Biochemist: The target is an inhibitor I9 domain-containing protein from Tremellales, possibly just one domain of it, and the binder is a nanobody.

Target sequence: MADKKVIMQFKKSASAEDKARIVDSLKAKGAQIHNDDNINSRIMPFISLTLPVDHYEGLKAECVDGSHSVVENLEEDQEMRIQA

Starting nanobody: QVQLQESGGGLVQAGGSLRLSCAASGSTSNILIMGWYRQAPGKLRELVAAINRKGQTGYADSVKGRFTISRDNAKNTVYLQMNSLKAEDTAVYYCNAHAPTPDPVQQYWGQGTQVTVSS

Predicted structure:
């Protein structure tokens, strides 16, 4: 299964409970959380994770539209598949 | 591997300004979030400002309106413009960068630059 390594940024207005629900849902669907030290930052809340590509594309589309109530932005690693 | 190098610290009178710079070198294409932390003696290190690759920013309440973070993605450099400095801003300021990859590390730190605000 193809996976994307991403930083998921949350809306500053998102509650800790809503962020925890999103993280639990992502794990249930195959995501791997790599770092969540900043998830409840009042300054820039984010996590780093690996997402199955199907979820990445769906969530990315919602972030572009501004329609996701909890997730602000998804950014992916641009250097993912360079073979030396 | 990413190296971060801070510059621009020093001694300044209260009410003054400083501009900190942090240049990233090495394998920098995967750096997505950059920021500034500070640590005063005897206190925990605290996040002061952060900026993502799209230029969206966040600030601690204690510096909002006084500090401005900016980023030059072409140079992989982040800046912190610090205006209206106060004694409580005295600290070592550390540049930080986050990448989504778990290997070998997910975040990188500079060595820090001292900012001292005299009354």
């Amino acid at each position: 299964m193809a996976d994307k390594k991403v930083i998921m940024q949350f809306k500053k207005s998102a509650s800790a409970e809503d962020k925890a629900r999103i993280v639990d849902s992502l794990k249930a669907k195959g995501a791997q959380i790599h770092n969540d030290d900043n998830i409840n930052s009042r300054i820039m809340p984010f996590i780093s994770l690996t997402l199955p590509v199907d979820h990445y594309e769906g969530l990315k589309a919602e972030c572009v539209d501004g329609s996701h109530s909890v997730v602000e932005n998804l950014e992916e690693d641009q250097e993912m598949r360079i073979q030396a | 591997q990413v190296q971060l190098q801070e510059s621009g610290g020093g001694l300044v009178q209260a009410g003054g300004s400083l501009r900190l710079s942090c240049a990233a070198s090495g394998s920098t294409s995967n750096i997505l979030i950059m920021g500034w932390y500070r640590q005063a003696p005897g206190k925990l290190r605290e996040l002061v400002a952060a900026i993502n690759r799209k230029g969206q920013t966040g600030y601690a309440d204690s510096v909002k309106g006084r500090f401005t973070i900016s980023r030059d993605n072409a140079k992989n450099t982040v800046y912190l413009q610090m205006n209206s400095l106060k004694a409580e801003d005295t600290a070592v300021y550390y540049c930080n960068a986050h990448a989504p990859t778990p290997d070998p590390v997910q975040q990188y730190w500079g060595q820090g630059t001292q900012v001292t605000v005299s009354s």

How does the nanobody sit?

Structural biologist: All structures and outcomes here are predictions, with no binding measurements behind them. Numbering runs sequentially along each chain, rather than by an antibody scheme.

In CDR1, Leu32 and Ile33 cover the target's Ile7, Met44 and Phe46, beside an acidic stretch from Glu75 to Glu79. CDR2 hydrogen-bonds to target residues including Gln9 and Asn73, CDR3 lies against the strand carrying target Lys5, and the framework rests on target Ile43. Each candidate is built on the best design so far, the incumbent, and compared with it.

Biochemist: Take Asn30 to Trp in CDR1 with Ile51 to Met in CDR2. The old residues only graze target Asp77 and Met44, respectively. What happens?

Structural biologist: Predicted binding is essentially unchanged, so the starting design stays. Trp30 packs against Asp77 to no evident benefit, and Met51 remains peripheral.

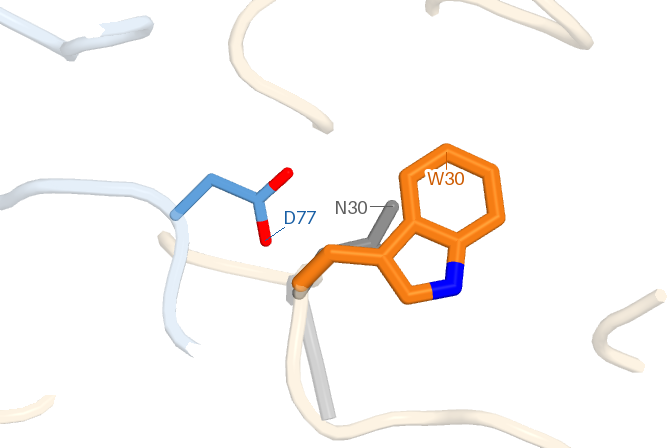
Asn30 to Trp near target Asp77, with the old side chain gray, the new one orange and target residues blue. Here and below, any dashes link polar atoms that lie close in one sampled model; the description keeps to bonds found in a majority of the models.

Biochemist: What about Ser29 to Arg, Arg53 to Lys and Gly58 to Leu? Ser29 and Arg53 brush the target's acidic stretch; Gly58, in CDR2, brushes its Lys12, Ile43 and Met44.

Structural biologist: The calculation strongly disfavors this candidate and cannot place it reliably on the target. Leucine may crowd the space beside Ile43 and Met44, but any of the changes could be responsible.

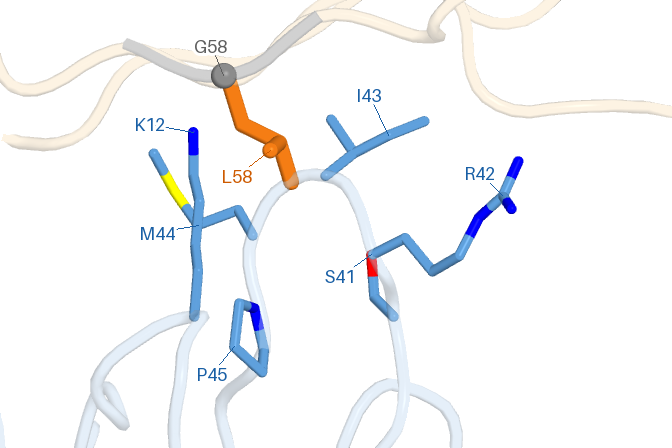
Gly58 to Leu, laid onto the earlier design's pose, with target Lys12 and Ser41 through Pro45.

Biochemist: And Leu32 to Trp with Gly58 to Ala? Leu32 lies against target Ile7, Glu75 and Glu76, while Gly58 makes only glancing contact.

Structural biologist: Predicted binding is far weaker, again without a trustworthy pose. Tryptophan may be too bulky here, or position 58 may have no room even for a methyl group.

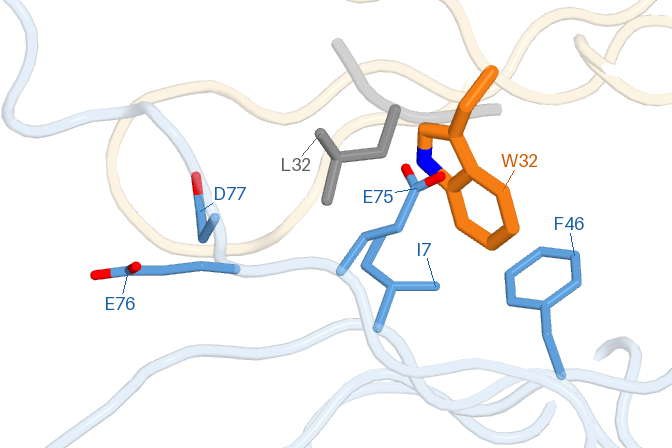
Leu32 to Trp, with target Ile7, Phe46, Glu75, Glu76 and Asp77.

Biochemist: Consider Tyr59 to Leu in CDR2 and His98 to Lys in CDR3. The tyrosine skims target Ile43, and the histidine packs against target Phe46.

Structural biologist: The predicted effect is strongly negative, and no convincing complex emerges. A charged, flexible lysine is plausibly a poor substitute for a ring against phenylalanine, though losing Tyr59 could also matter.

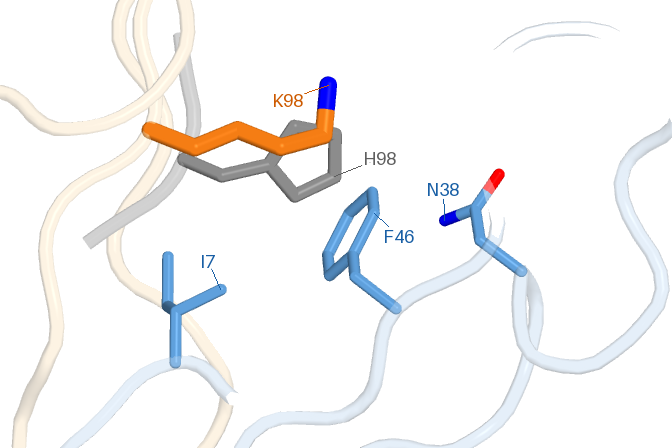
His98 to Lys, with target Ile7, Asn38 and Phe46.

Biochemist: How about Asn52 to Gly with Pro102 to Leu? Asn52, in CDR2, hydrogen-bonds to target Gln9; Pro102, in CDR3, rests on target Lys5 and His34.

Structural biologist: That is inferior by the score. Gly52 loses the hydrogen bond and Leu102 hardly reaches Lys5. The binder's Gln56 switches from target Glu72 to Gln9, apparently without making up the loss.

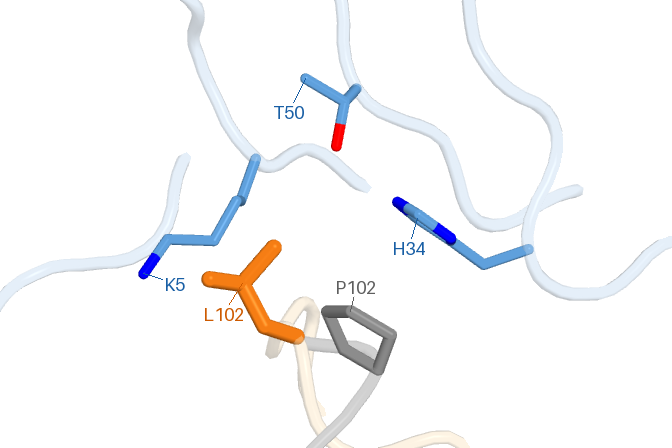
Pro102 to Leu, with target Lys5, His34 and Thr50.

Biochemist: Suppose Ser29 goes to Asp and Arg53 to Gln. Both only skirt the acidic stretch, around target Gln78.

Structural biologist: The predicted effect is neutral, and the starting design remains the incumbent. Asp29 makes a backbone-to-backbone hydrogen bond with Gln78, while Gln53 packs against Gln78 and Glu75 and forms a backbone hydrogen bond with the latter. Making the binder more negative beside an acidic surface may cancel those gains.

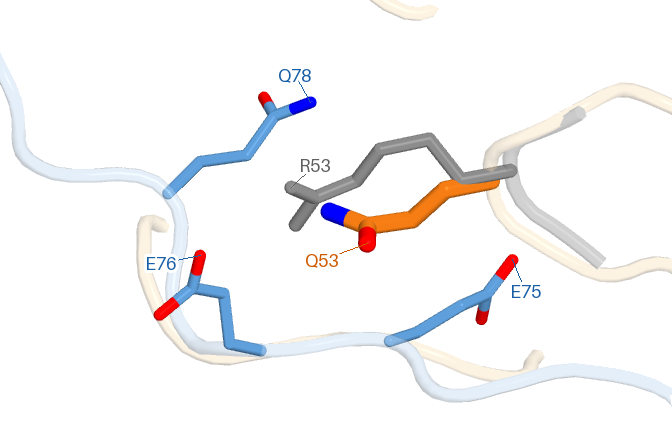
Arg53 to Gln, with target Glu75, Glu76 and Gln78.

Biochemist: What does Ser27 to Arg do? This CDR1 serine is just within reach of target Glu79.

Structural biologist: It is predicted to strengthen binding, and this candidate becomes the incumbent. Arg27 forms salt bridges with target Asp77 and Glu79, and the binder's Ser29 gains a backbone pairing with Gln78. A long, positive side chain probably reaches carboxylates that serine could not.

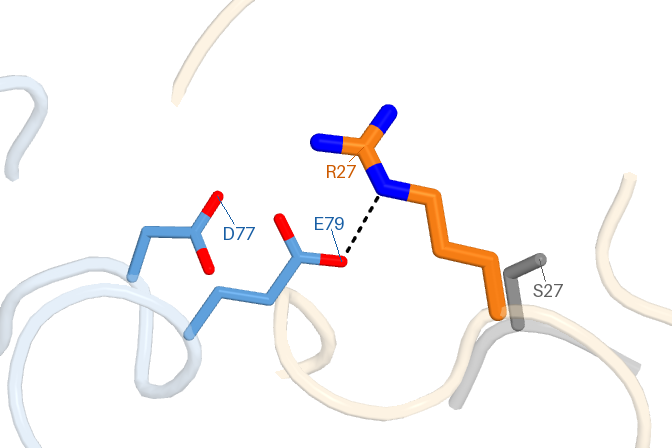
Ser27 to Arg, with target Asp77 and Glu79.

Biochemist: And Asn52 to Asp? In the incumbent, the asparagine hydrogen-bonds to target Gln9 and packs against Glu75.

Structural biologist: Predicted binding is much weaker, so Asn52 stays. Asp52 keeps the Gln9 bond but no longer packs against Glu75, and the binder's Ser29 loses its pairing with Gln78. The side chains are nearly the same shape, so I suspect the negative charge, close to Glu75 and costly to bury.

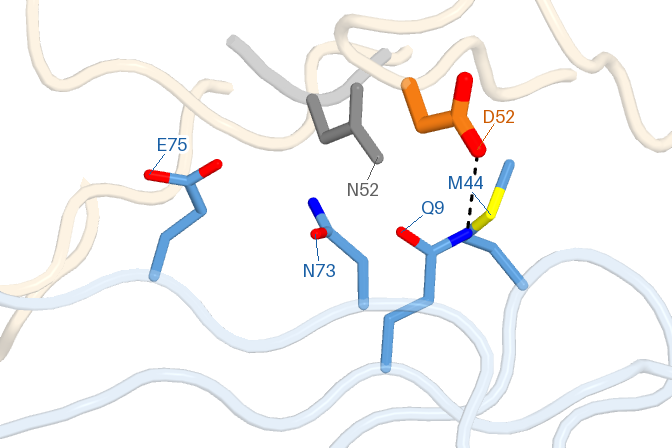
Asn52 to Asp, with target Gln9, Met44, Asn73 and Glu75.

Biochemist: Take Asn30 to Ser, Leu32 to Val and Lys54 to Thr. Asn30 grazes target Asp77, Leu32 covers Ile7, Glu75 and Glu76, and Lys54, in CDR2, has a backbone hydrogen bond with Glu75.

Structural biologist: The score is about level, and nothing is kept. Ser30 stays marginal, Val32 holds Ile7 and Glu75 but releases Glu76, and Thr54 loses the hydrogen bond. The binder's Arg53 gains a salt bridge with Glu75, so gains and losses may balance.

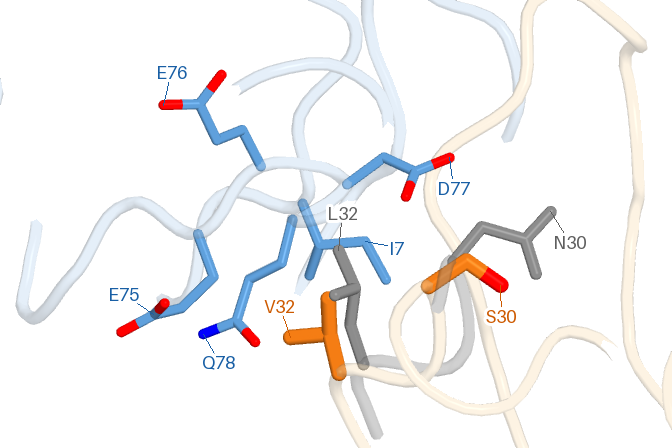
Leu32 to Val and Asn30 to Ser, with target Ile7 and Glu75 through Gln78.

Biochemist: What about Arg27 to Gln, Ser29 to Pro and Tyr59 to Gln? Arg27 bridges target Asp77 and Glu79, Ser29 hydrogen-bonds to Gln78 and Glu79, and Tyr59 skims Ile43.

Structural biologist: The calculation disfavors that. Gln27 finds no lasting partner, Pro29 only brushes Asp77, and Gln59 stays marginal. Losing the salt bridges is a likely cause, though it isn't isolated here.

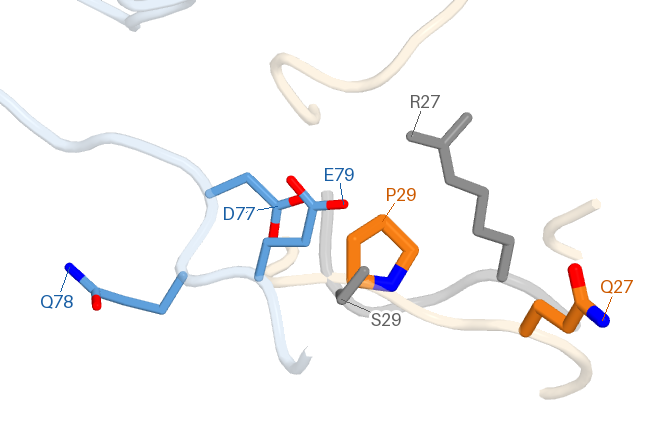
Ser29 to Pro and Arg27 to Gln, with target Asp77, Gln78 and Glu79.

Biochemist: In CDR3, consider Pro100 to Thr and Pro102 to Asn. The first proline sits on target Lys5 and Val6, the second on His34.

Structural biologist: The predicted effect is negative. Thr100 keeps Lys5 but loses Val6, Asn102 makes a backbone hydrogen bond with Lys5, and CDR2 loses contacts with target Glu75. Removing both prolines together might loosen the loop and shift the fit.

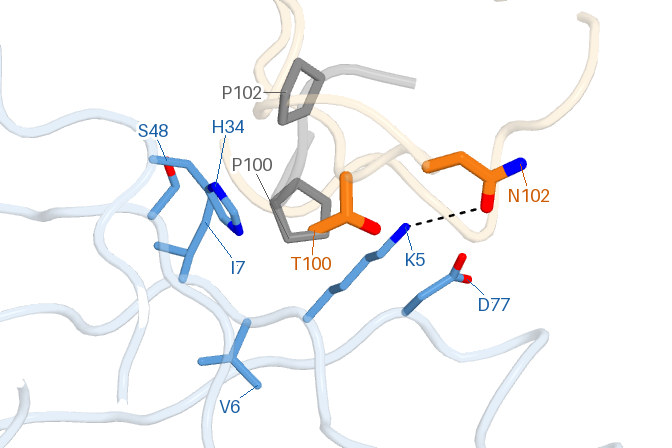
Pro100 to Thr and Pro102 to Asn, with target Lys5, Val6, Ile7, His34, Ser48 and Asp77.

Biochemist: And Asn30 to Ser, Leu32 to Val and Pro100 to Val? As before, Asn30 is near target Asp77, Leu32 on Ile7, Glu75 and Glu76, and Pro100 on Lys5 and Val6.

Structural biologist: This candidate is superior by the score, and all three changes pass into the incumbent. Ser30 and Val32 sit as they did earlier, while Val100 extends to target Ile7 and Glu76. The binder's Arg53 again bridges to Glu75. A branched side chain at 100 may fill the space that shortening residue 32 leaves. The earlier combination also changed Lys54, however, so Val100 cannot take sole credit.

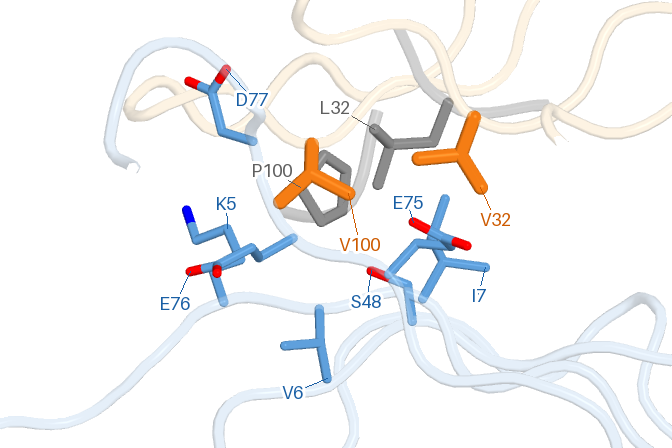
Pro100 to Val and Leu32 to Val, with target Lys5, Val6, Ile7, Ser48 and Glu75 through Asp77.

Biochemist: How about Ser30 to Gln with Pro102 to Ile? Ser30 grazes target Asp77, and Pro102 now has a backbone hydrogen bond with target Lys5.

Structural biologist: Predicted binding hardly moves, and neither change is kept. Both contacts persist. A backbone bond can survive a side-chain swap, which may explain the tolerance at 102.

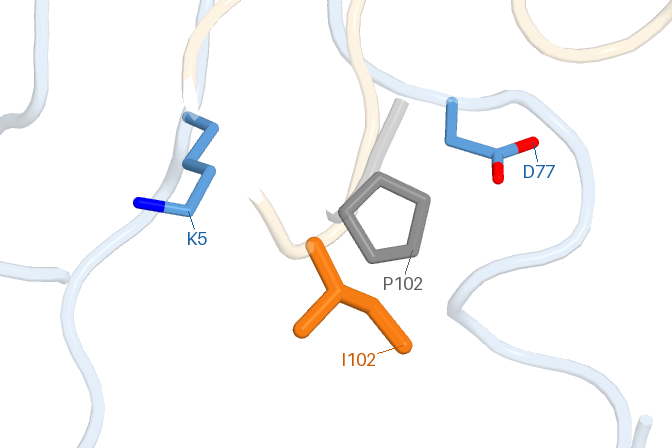
Pro102 to Ile, with target Lys5 and Asp77.

Biochemist: What of Val100 to Thr? The valine packs against target Lys5, Val6, Ile7 and Glu76.

Structural biologist: The calculation has no real preference, so valine stays. Thr100 retains Lys5, Val6 and Ile7, trading Glu76 for a hydrogen bond to the backbone of target Asp77. In this setting, the shared branched shape seems to matter more than polarity.

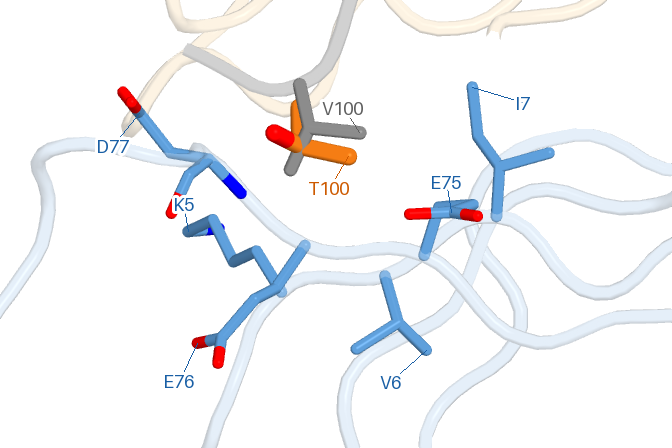
Val100 to Thr, with target Lys5, Val6, Ile7 and Glu75 through Asp77.

Biochemist: And Arg27 to Ile, where the arginine now forms a salt bridge with target Asp77?

Structural biologist: That is predicted to weaken binding, and it is dropped. Ile27 has no charge to offer and merely brushes Glu79. Together with the serine and glutamine results, this suggests that the position needs positive charge and reach.

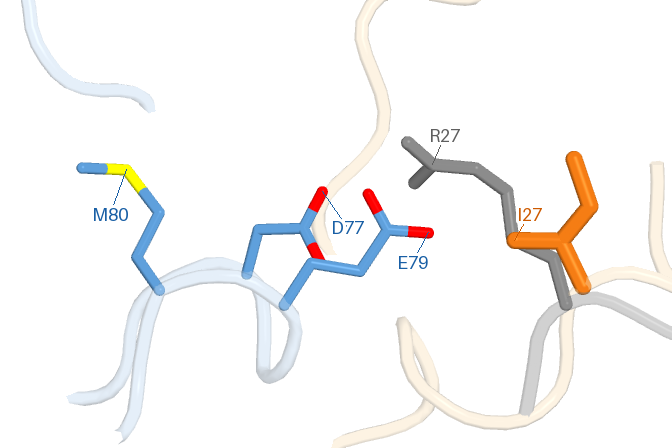
Arg27 to Ile, with target Asp77, Glu79 and Met80.

Biochemist: What about Ser29 to Pro alone? The serine's backbone pairs with that of target Gln78.

Structural biologist: The predicted effect is negligible, and the incumbent stands. Pro29 keeps the pairing, presumably through its carbonyl, and packs against Gln78 and Glu79. That hints that proline was not the main problem when it accompanied Arg27 to Gln.

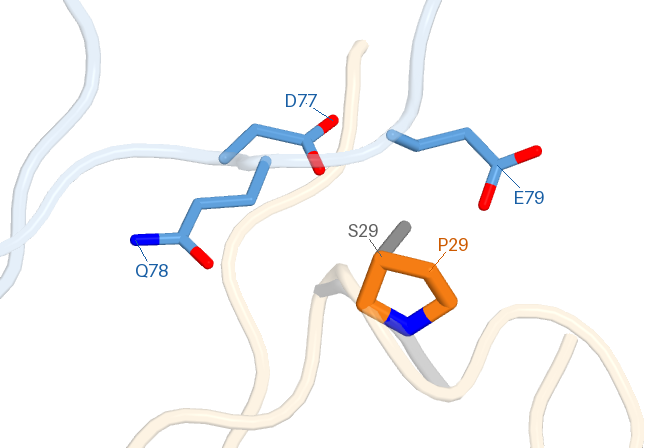
Ser29 to Pro, with target Asp77, Gln78 and Glu79.

Biochemist: Take Ser29 to Arg with Ile33 to Ala. Ser29 pairs with target Gln78, and Ile33 lies on target Met44 and Phe46.

Structural biologist: This is far inferior by the score. Arg29 packs against Glu79 but loses the backbone pairing, and Ala33 makes no persistent contact. Uncovering the hydrophobic patch is probably costly, but both candidates carrying Arg29 fare badly, so it may share the blame.

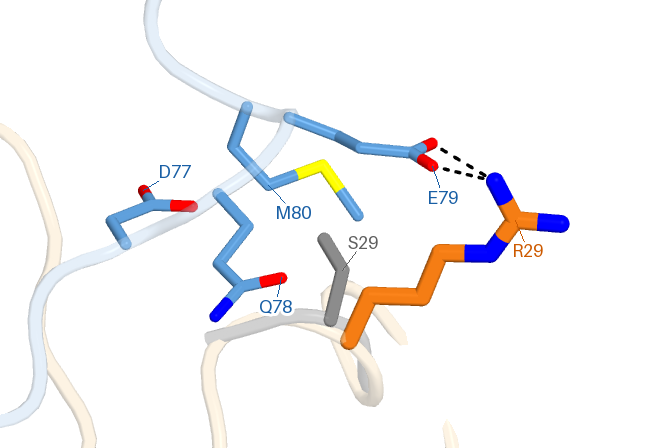
Ser29 to Arg, with target Asp77 through Met80.

Biochemist: And Ser29 to Asn with His98 to Trp? Ser29 has that same Gln78 pairing, and His98 rests on target Phe46.

Structural biologist: The calculation favors this pair, giving a new incumbent. Asn29 preserves the pairing, packs against Gln78 and Glu79, and adds a backbone hydrogen bond with Glu79. Trp98 spans target Phe46 and Asn35. Its broader ring plausibly covers the patch more fully, though either change could supply the gain.

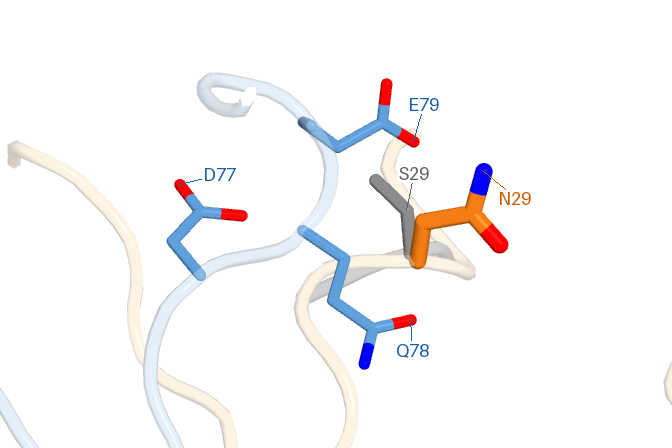
Ser29 to Asn, with target Asp77, Gln78 and Glu79.

Biochemist: What about Asn52 to His with Asp103 to Gly? Asn52 hydrogen-bonds to target Gln9 and packs against Met44; Asp103, in CDR3, has a backbone hydrogen bond with target Lys5.

Structural biologist: Predicted binding is stronger, and both changes are kept. His52 hydrogen-bonds to Gln9 and Asn73 and packs against them, Met44 and Glu75. Gly103 retains the Lys5 bond. The binder's Lys54 gains a salt bridge with Glu75, although it also approaches the like-charged target Lys60. Histidine seems to fill this polar site without aspartate's negative charge, but removing the acid at 103 may also help.

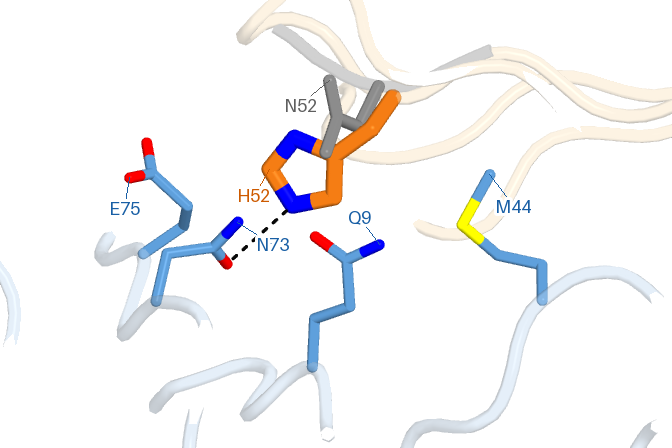
Asn52 to His, with target Gln9, Met44, Asn73 and Glu75.

Biochemist: Which design comes out best overall?

Structural biologist: That last candidate, with a confidently modelled interface and predicted binding far stronger than the start's. It carries Ser27 to Arg, Ser29 to Asn, Asn30 to Ser, Leu32 to Val, Asn52 to His, His98 to Trp, Pro100 to Val and Asp103 to Gly.

Final nanobody: QVQLQESGGGLVQAGGSLRLSCAASGRTNSIVIMGWYRQAPGKLRELVAAIHRKGQTGYADSVKGRFTISRDNAKNTVYLQMNSLKAEDTAVYYCNAWAVTPGPVQQYWGQGTQVTVSS

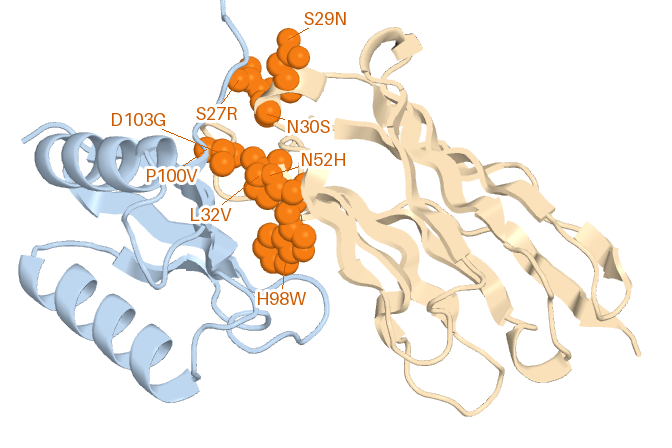
The whole final complex, with the target pale blue, the binder pale orange and the side chains that differ from the start as orange spheres.

Biochemist: So what does this target want from a binder?

Structural biologist: The predictions favor a hydrophobic center with positive and polar residues around it. In the center, the binder's Ile33 and an aromatic ring at 98 cover the target's Met44 and Phe46 patch, while compact branched residues at 32 and 100 meet target Ile7.

Along the acidic stretch, they favor arginine at binder position 27, the best-supported single choice, with Arg53 and Lys54 facing target Glu75. Position 52 suits a hydrogen-bonding side chain such as histidine, reaching target Gln9 and Asn73. Backbone bonds secure the edges, from binder residue 29 to target Gln78 and from the CDR3 tip to target Lys5.

The clearest things to avoid are aspartate at 52 and an uncharged residue at 27. Arginine at 29, tryptophan at 32, alanine at 33, glycine at 52, lysine at 98 and replacing Gly58 or Tyr59 also look risky, though each is disfavored by the calculation only in combination with other changes.